Designing a nanobody against an ISAs1 family transposase

The target is an ISAs1 family transposase from Allofrancisella inopinata, possibly a single domain of it: MSTKATASIFHHFEQVSDPRINRKKRHKLIDIFFMTITAVICGANNWVMIEEFCKSKEEWLNNILDLENGIPSHDTFGRVFAALNTQEFIECFNQWMKDI

The starting nanobody, numbered sequentially rather than by an antibody scheme: QVQLVESGGGSVQAGGSLRLSCAASGKTFRLIAVGWFRQAPGKEREGVAALIPVLGLSYYADSVKGRFTVSLDNAKNTVYLQMNSLKPEDTALYYCAAGARDEDEEPPLELFAYWGQGTQVTVSA

Folding the sequences together gives this model.
């Protein structure tokens, strides 16, 4: 993953509100976004494939994200994205497209 | 490697319509992101429209919302930009861009790694 793409993801998506109310979150929201977006860029097209991609690249991801709790399950990815404020996420995506 | 070739550009009067096409070709590949960018003389390149189908995301620049529509024909690996109600300020060189997975090569890890050469659109008053 290029350094420019990595910086763009962190920069544009860090402001999305975390919908989870559990104070003991195992994974930061921005890390979930990074993993999801990079997996999709590399061809994953469902949450199971996203988990599989991330597990296959776990060492690389851990060097970037410091994943103390490993790779989230596909259910975690799905639940987080289902609970997001859609308008906040879309606005971040729109700003990312403007900067390309 | 994936190659992108634009077509459908040309000259049109204000208020008119054009449809740009972008044919993607290469060995076995799948398009994961597609988009259109434009550059007018003396200006920086700007994003016009984009799709990331697996995320259900689409983008349109404010200046083109309601007038332009990006679409992807997966069967033909062809990206379209339907441009309606054209204005002189839409005059620019339009580039097709794509992210793609090429099964025979390590895919580039950028959202838009492949770019066409551009097709000129000129809108006269």
């Amino acid at each position: 993953m290029s350094t420019k793409a990595t910086a763009s993801i962190f920069h544009h998506f860090e402001q999305v509100s975390d919908p989870r109310i559990n104070r003991k979150k195992r994974h930061k929201l921005i890390d979930i976004f990074f993993m999801t977006i990079t997996a999709v860029i590399c061809g994953a097209n469902n949450w199971v494939m996203i988990e599989e991609f991330c597990k296959s690249k776990e060492e690389w991801l851990n060097n970037i994200l410091d994943l103390e709790n490993g790779i989230p399950s596909h259910d975690t990815f799905g639940r987080v994205f289902a609970a997001l404020n859609t308008q906040e996420f879309i606005e971040c995506f729109n700003q990312w497209m403007k900067d390309i | 490697q994936v190659q992108l070739v634009e077509s459908g550009g040309g000259s049109v009067q204000a208020g008119g319509s054009l449809r740009l096409s972008c044919a993607a070709s290469g060995k076995t590949f799948r398009l994961i992101a597609v988009g259109w960018f434009r550059q007018a003389p003396g200006k920086e390149r700007e994003g016009v429209a984009a799709l990331i189908p697996v995320l259900g995301l689409s983008y349109y620049a404010d200046s083109v919302k309601g007038r332009f529509t990006v679409s992807l024909d997966n069967a033909k690996n062809t990206v379209y930009l339907q441009m309606n109600s054209l204005k002189p300020e839409d005059t620019a060189l339009y580039y097709c861009a794509a992210g793609a997975r090429d099964e025979d090569e390590e895919p580039p890890l950028e959202l838009f790694a492949y770019w066409g050469q551009g097709t000129q659109v000129t809108v006269s008053a």

All structures here are modeled, and every effect on binding is a prediction drawn from them, not a measurement.

The first candidate, I32N+R101G+D104W+E110Y, is predicted to bind far more tightly than the starting design and becomes the incumbent. In CDR1, I32 rests against target I41, whereas N32 hydrogen-bonds to the backbone of target V40, G43 and A44. An amide plausibly suits this spot, where a helix ends and leaves backbone groups available. In CDR3, G101 gives up the arginine's hydrogen bond to target C42, W104 grazes target K57, and Y110 lies along target S2, T3 and K4. The whole pose shifts, bringing binder F37 and A50 against target M97, and no single substitution can take the credit.

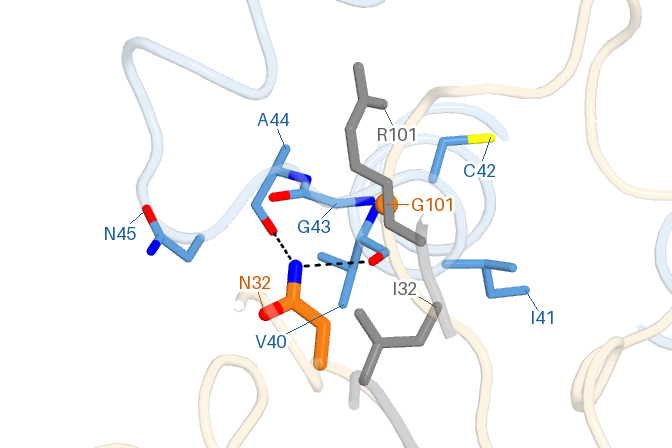
I32N and R101G near target V40 to N45, with old side chains gray, new ones orange and target residues blue. The close-ups each come from a single predicted structure, whose polar contacts are dashed; the text goes by what most predictions agree on, which may be fewer bonds.

V54F improves on the incumbent's predicted affinity and is carried forward. In CDR2, valine reaches only target V40 and N45. Phenylalanine keeps these and extends to N46, W47 and I50, so the gain probably comes from covering more of a partly hydrophobic patch.

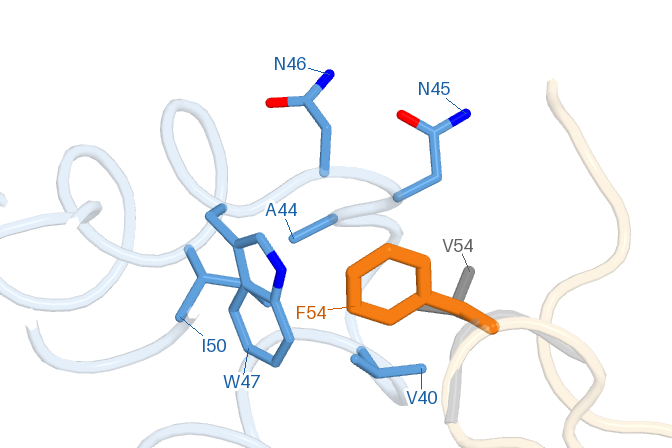
V54F with target V40, A44, N45, N46, W47 and I50.

With P108D+Y110N, the computed strength of binding persists, and the incumbent stays. Proline's contact with target I41 and C42 fades with aspartate, and asparagine only brushes the target's N-terminal segment. Binder L109 gains contact with target A5 and T38, which may compensate.

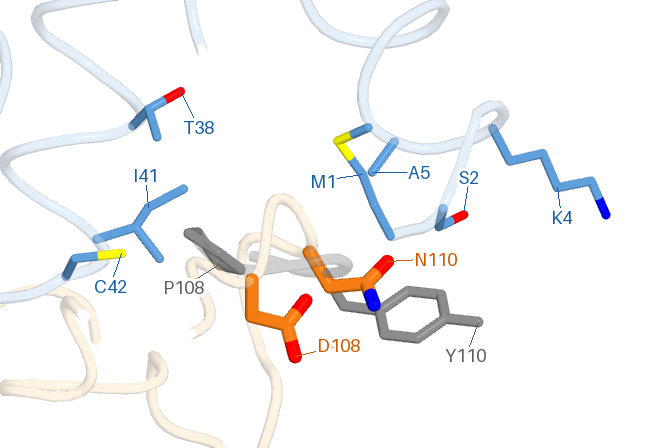
Y110N and P108D near target K4, A5, I41 and C42.

Y110D keeps the predicted strength of the incumbent and is not adopted. Aspartate touches target M1 in place of S2, T3 and K4, while binder L109 trades a backbone hydrogen bond with target A5 for contact with W60. The tyrosine ring appears dispensable.

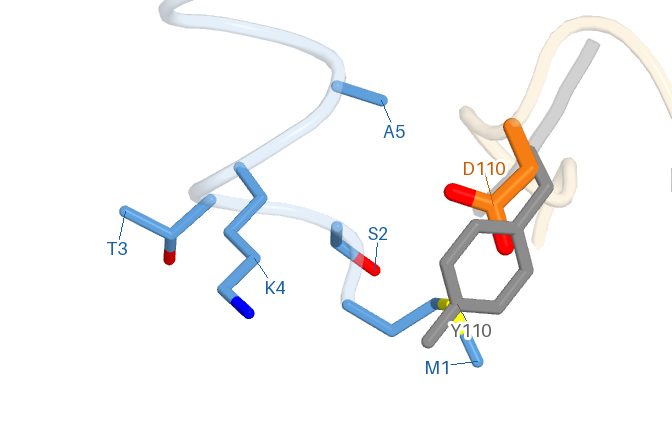
Y110D beside target M1 to A5.

N32V+F54A+G101Q+Y110D is predicted to bind more loosely than the incumbent. Valine touches target I41 but cannot make asparagine's side-chain hydrogen bonds, and alanine retreats from target N46, W47 and I50. Q101 settles against target C42 and G43, and D110 hardly reaches the target. Since Y110D is tolerated alone, the losses at 32 and 54 are plausible causes, though neither is isolated.

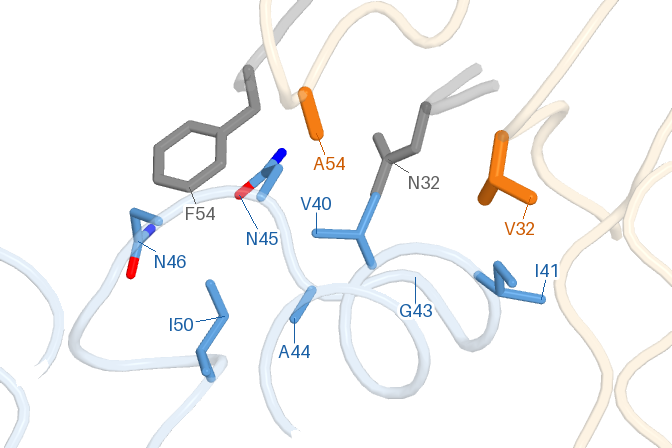
F54A and N32V near target V40, I41, G43, N45 and I50.

N32S+L57I brings a decline in predicted affinity. The shorter serine keeps the hydrogen bond to target V40 but loses those to G43 and A44. In CDR2, isoleucine still meets target F89 and F93 but misses I90, and binder Y59 slips off target K98. Polarity alone may not suffice at 32, although the altered shape at 57 could also be responsible.

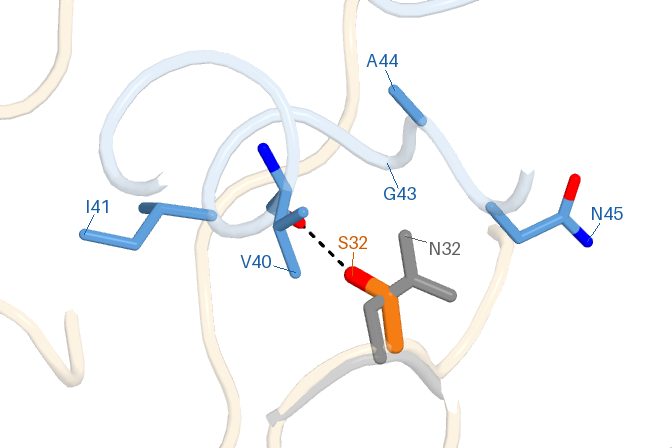
N32S with target V40, I41, G43, A44 and N45.

With G99W, modeled binding strength shrinks. This CDR3 glycine scarcely touches target I41, while tryptophan lies against it and hydrogen-bonds to its backbone. Elsewhere, however, binder F37 loses target M97 and binder L55 loses target F81. The bulky ring may pry the surfaces apart: a new local contact can cost more than it earns.

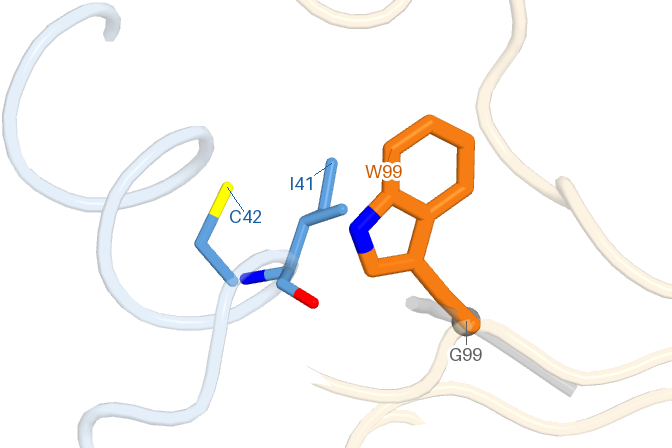
G99W beside target I41 and C42.

The interaction made by L57N+S58V+G101L+P107A is predicted to lose much of the incumbent's strength. N57 drops target F89 and puts a polar amide against hydrophobic I90 and F93, while V58 stays as peripheral as serine. L101 leans on target C42, and A107 keeps target W60 but loses K57. Binder N32 also loses its hydrogen bonds to target V40 and A44, suggesting a disturbance that spreads across the interface.

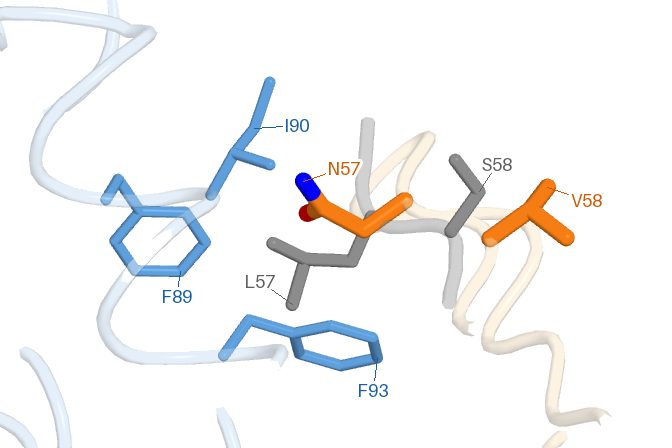
L57N and S58V with target F89, I90 and F93.

F54M+G101Q is expected to be on par with the incumbent in binding, and is set aside. Methionine covers phenylalanine's patch except for target I50. Q101 makes only glancing contact with target I41, and binder W104 gains target K57 and W60. Position 54 seems to need a large hydrophobic side chain, though not necessarily a ring.

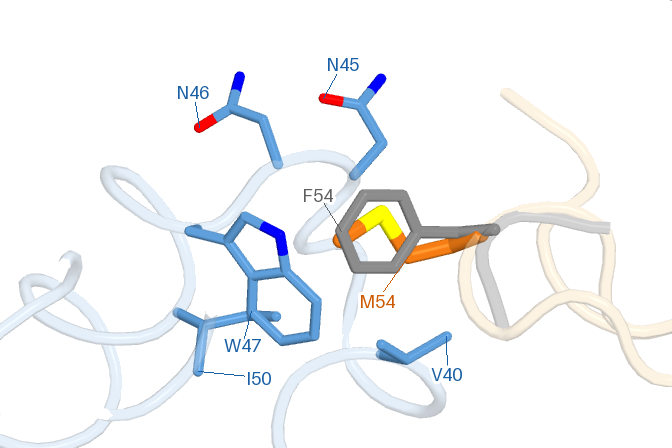
F54M with target V40, N45, N46, W47 and I50.

L57P+D102S shows a steep decline in predicted affinity. Proline retains target I90 and F93 but loses F89, and it may strain the CDR2 backbone. S102 forms a backbone hydrogen bond with target C42, which aspartate only skims, but binder N32 loses its bonds to target G43 and A44. Again a large loss accompanies both the replacement of L57 and a disturbed N32.

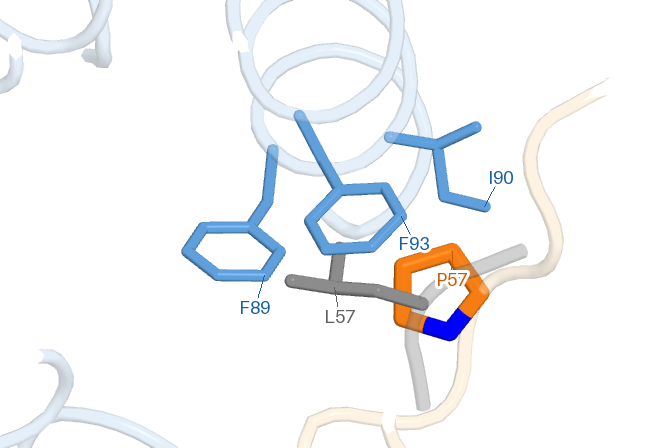
L57P with target F89, I90 and F93.

For L55E+L57V+Y59R+G99S, the expected strength of binding shrinks sharply. The variant has no reliable modeled pose, so we can reason only from the old contacts. Binder L55 sits against target I37, V40 and F81, L57 against F89, I90 and F93, and Y59 along F93, N94, M97 and K98. Placing charges on this largely hydrophobic face while shortening 57 is probably costly, and serine adds bulk at 99 as well.

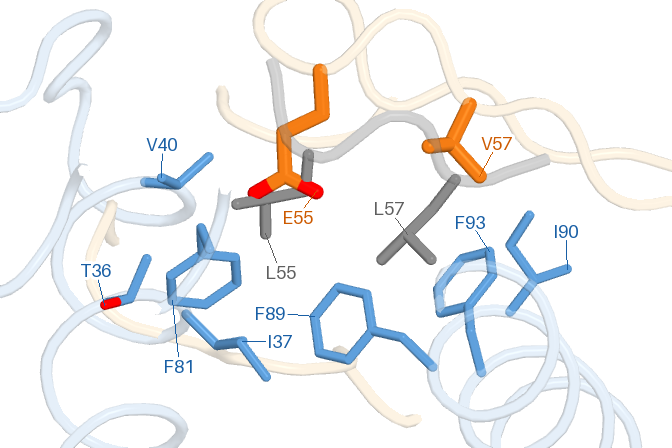
L55E and L57V, laid onto the earlier design's pose, near target I37, V40, F81, F89, I90 and F93.

R30E keeps the incumbent's modeled binding strength and is not retained. The CDR1 arginine rests on target N45, which glutamate only grazes. Tolerance of a charge reversal suggests that this edge position contributes little.

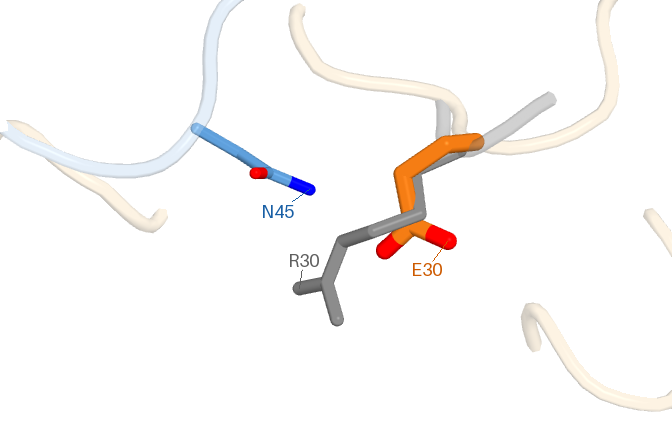
R30E beside target N45.

A100S+P107S is predicted to bind more tightly and becomes the incumbent. Binder residue 100 makes the same backbone hydrogen bond to target I41 before and after. S107 abandons proline's contacts with target K57 and W60, but binder W104 and E106 now lie against both, with E106 forming a salt bridge to K57. The substituted residues' own contacts do not explain the gain; perhaps removing the proline lets CDR3 settle differently.

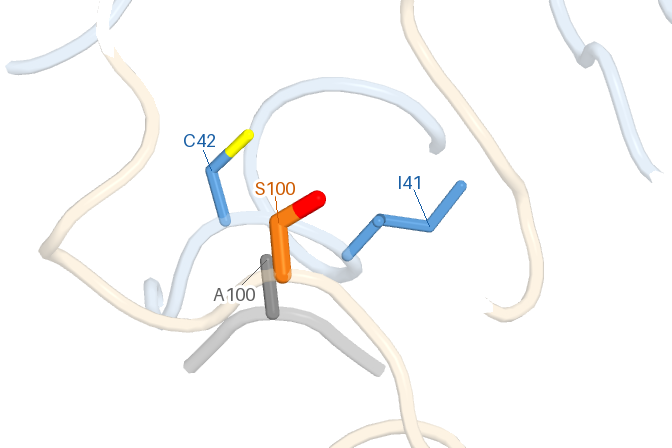
A100S with target I41 and C42.

E106D+Y110R lowers predicted affinity relative to the new incumbent. The shorter aspartate loses the salt bridge and all steady target contact. Arginine leaves target T3 and K4, and binder D102 loses its backbone hydrogen bond to target C42. The lost bridge is a plausible cause, but a positive charge near target K4 may also be unfavorable.

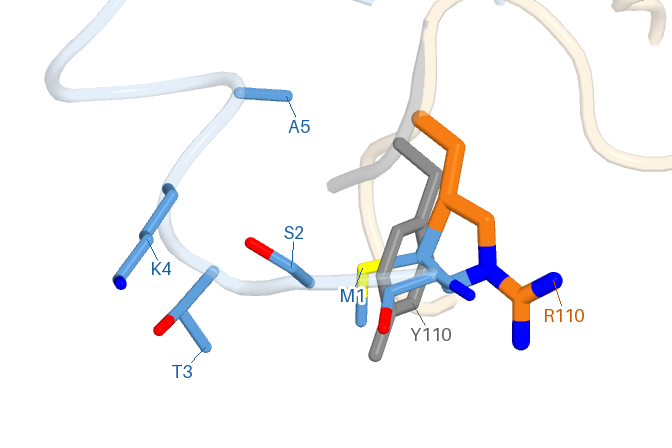
Y110R beside target M1 to A5.

With Y59L+G101T, computed binding strength shrinks greatly, and no dependable pose emerges. In the incumbent, Y59 spans the target helix from F93 to K98, and G101 makes a backbone hydrogen bond to target I41. Leucine lacks the broad ring, and branched threonine may not adopt glycine's conformation. Either could account for the loss.

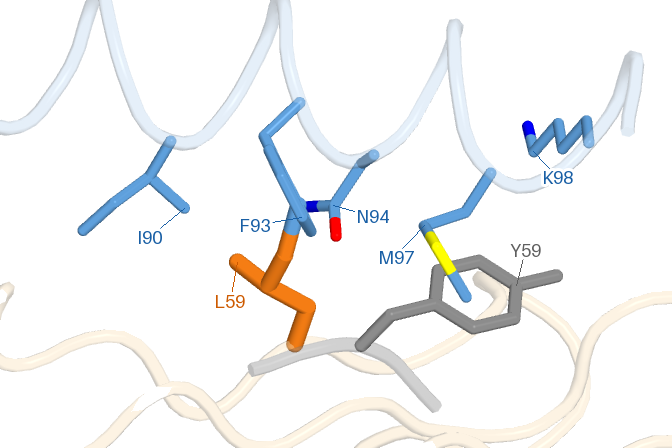
Y59L with target I90, F93, N94, M97 and K98.

The interaction made by Y110P+L111V loses strength against the incumbent in the prediction. Proline leaves target T3 and K4 and restricts the loop's backbone. Valine keeps target W96 and picks up A5 and I100, but loses leucine's contact with I41 and its backbone hydrogen bond to T3. Binder F37, A50 and E106 also lose contacts, suggesting that this stretch helps seat the nanobody.

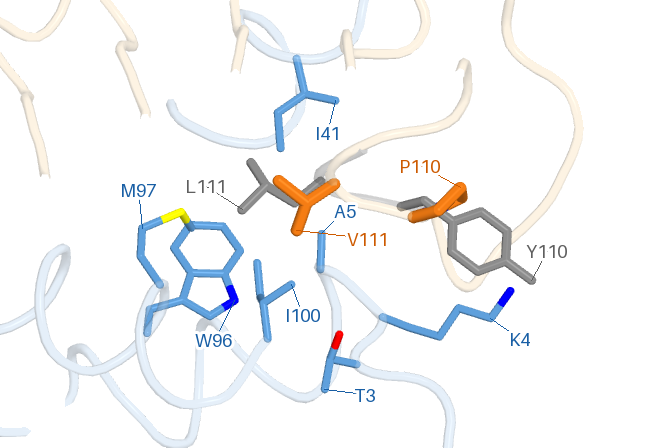
L111V and Y110P near target T3, K4, A5, I41, W96 and I100.

Y110E is level with the incumbent in predicted binding, so tyrosine stays. Glutamate, the starting residue here, hydrogen-bonds to target T3 and the backbone of K4, where tyrosine simply rests against them. Binder S100 meanwhile loses its backbone bond to target I41, and the changes may offset each other.

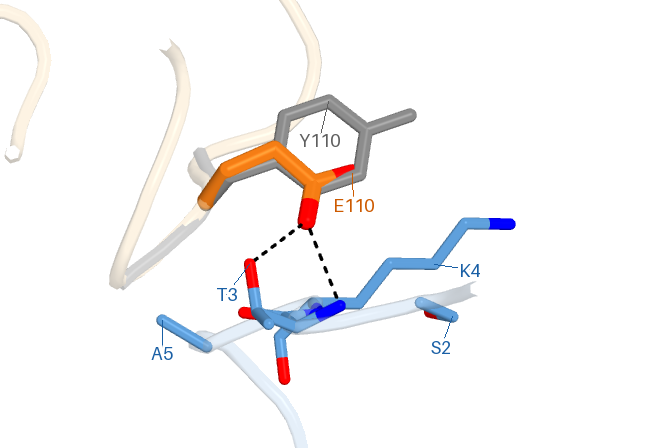
Y110E beside target S2, T3, K4 and A5.

The best design overall carries I32N+V54F+A100S+R101G+D104W+P107S+E110Y. It has a confidently modeled interface and is predicted to bind far more tightly than the start. Its sequence is: QVQLVESGGGSVQAGGSLRLSCAASGKTFRLNAVGWFRQAPGKEREGVAALIPFLGLSYYADSVKGRFTVSLDNAKNTVYLQMNSLKPEDTALYYCAAGSGDEWEESPLYLFAYWGQGTQVTVSA

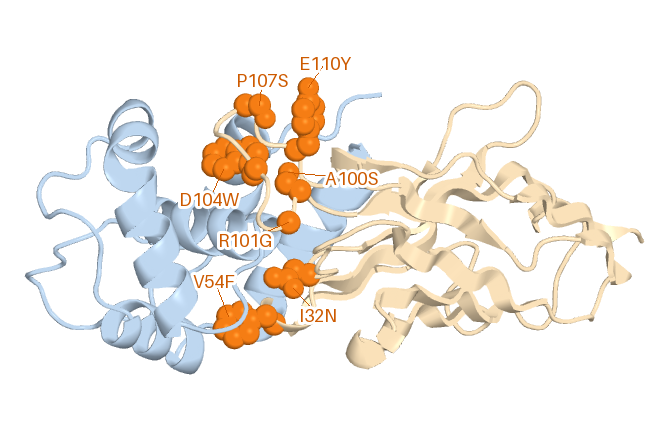
The final complex, with the target pale blue, the binder pale orange and side chains that differ from the start as orange spheres.

For this target, the predictions favor a hydrophobic CDR2. That means a large nonpolar side chain at 54 for the patch around target W47, leucines at 55 and 57 for the surface bearing target F81, F89 and F93, and tyrosine at 59 along the helix carrying target M97. They also favor asparagine at 32 to engage the target backbone at V40, G43 and A44. Of these preferences, only the one at 54 is tested by a lone substitution.

In CDR3, the favored arrangement has small residues at 99 to 101, with the backbone of 100 to 102 bonding to target I41 and C42, although glutamine at 101 is tolerated in one setting. Tryptophan at 104 and glutamate at 106 meet target K57 and W60, and leucine at 111 meets target I41 and W96. Position 30 accepts either charge, and 110 accepts tyrosine, asparagine or an acid. The predictions argue against bulk at 99 and, less certainly because the substitutions come in combinations, against charge or polarity at 55 and 57, replacing N32 or Y59, shortening 106 or 111, and proline at 57 or 110.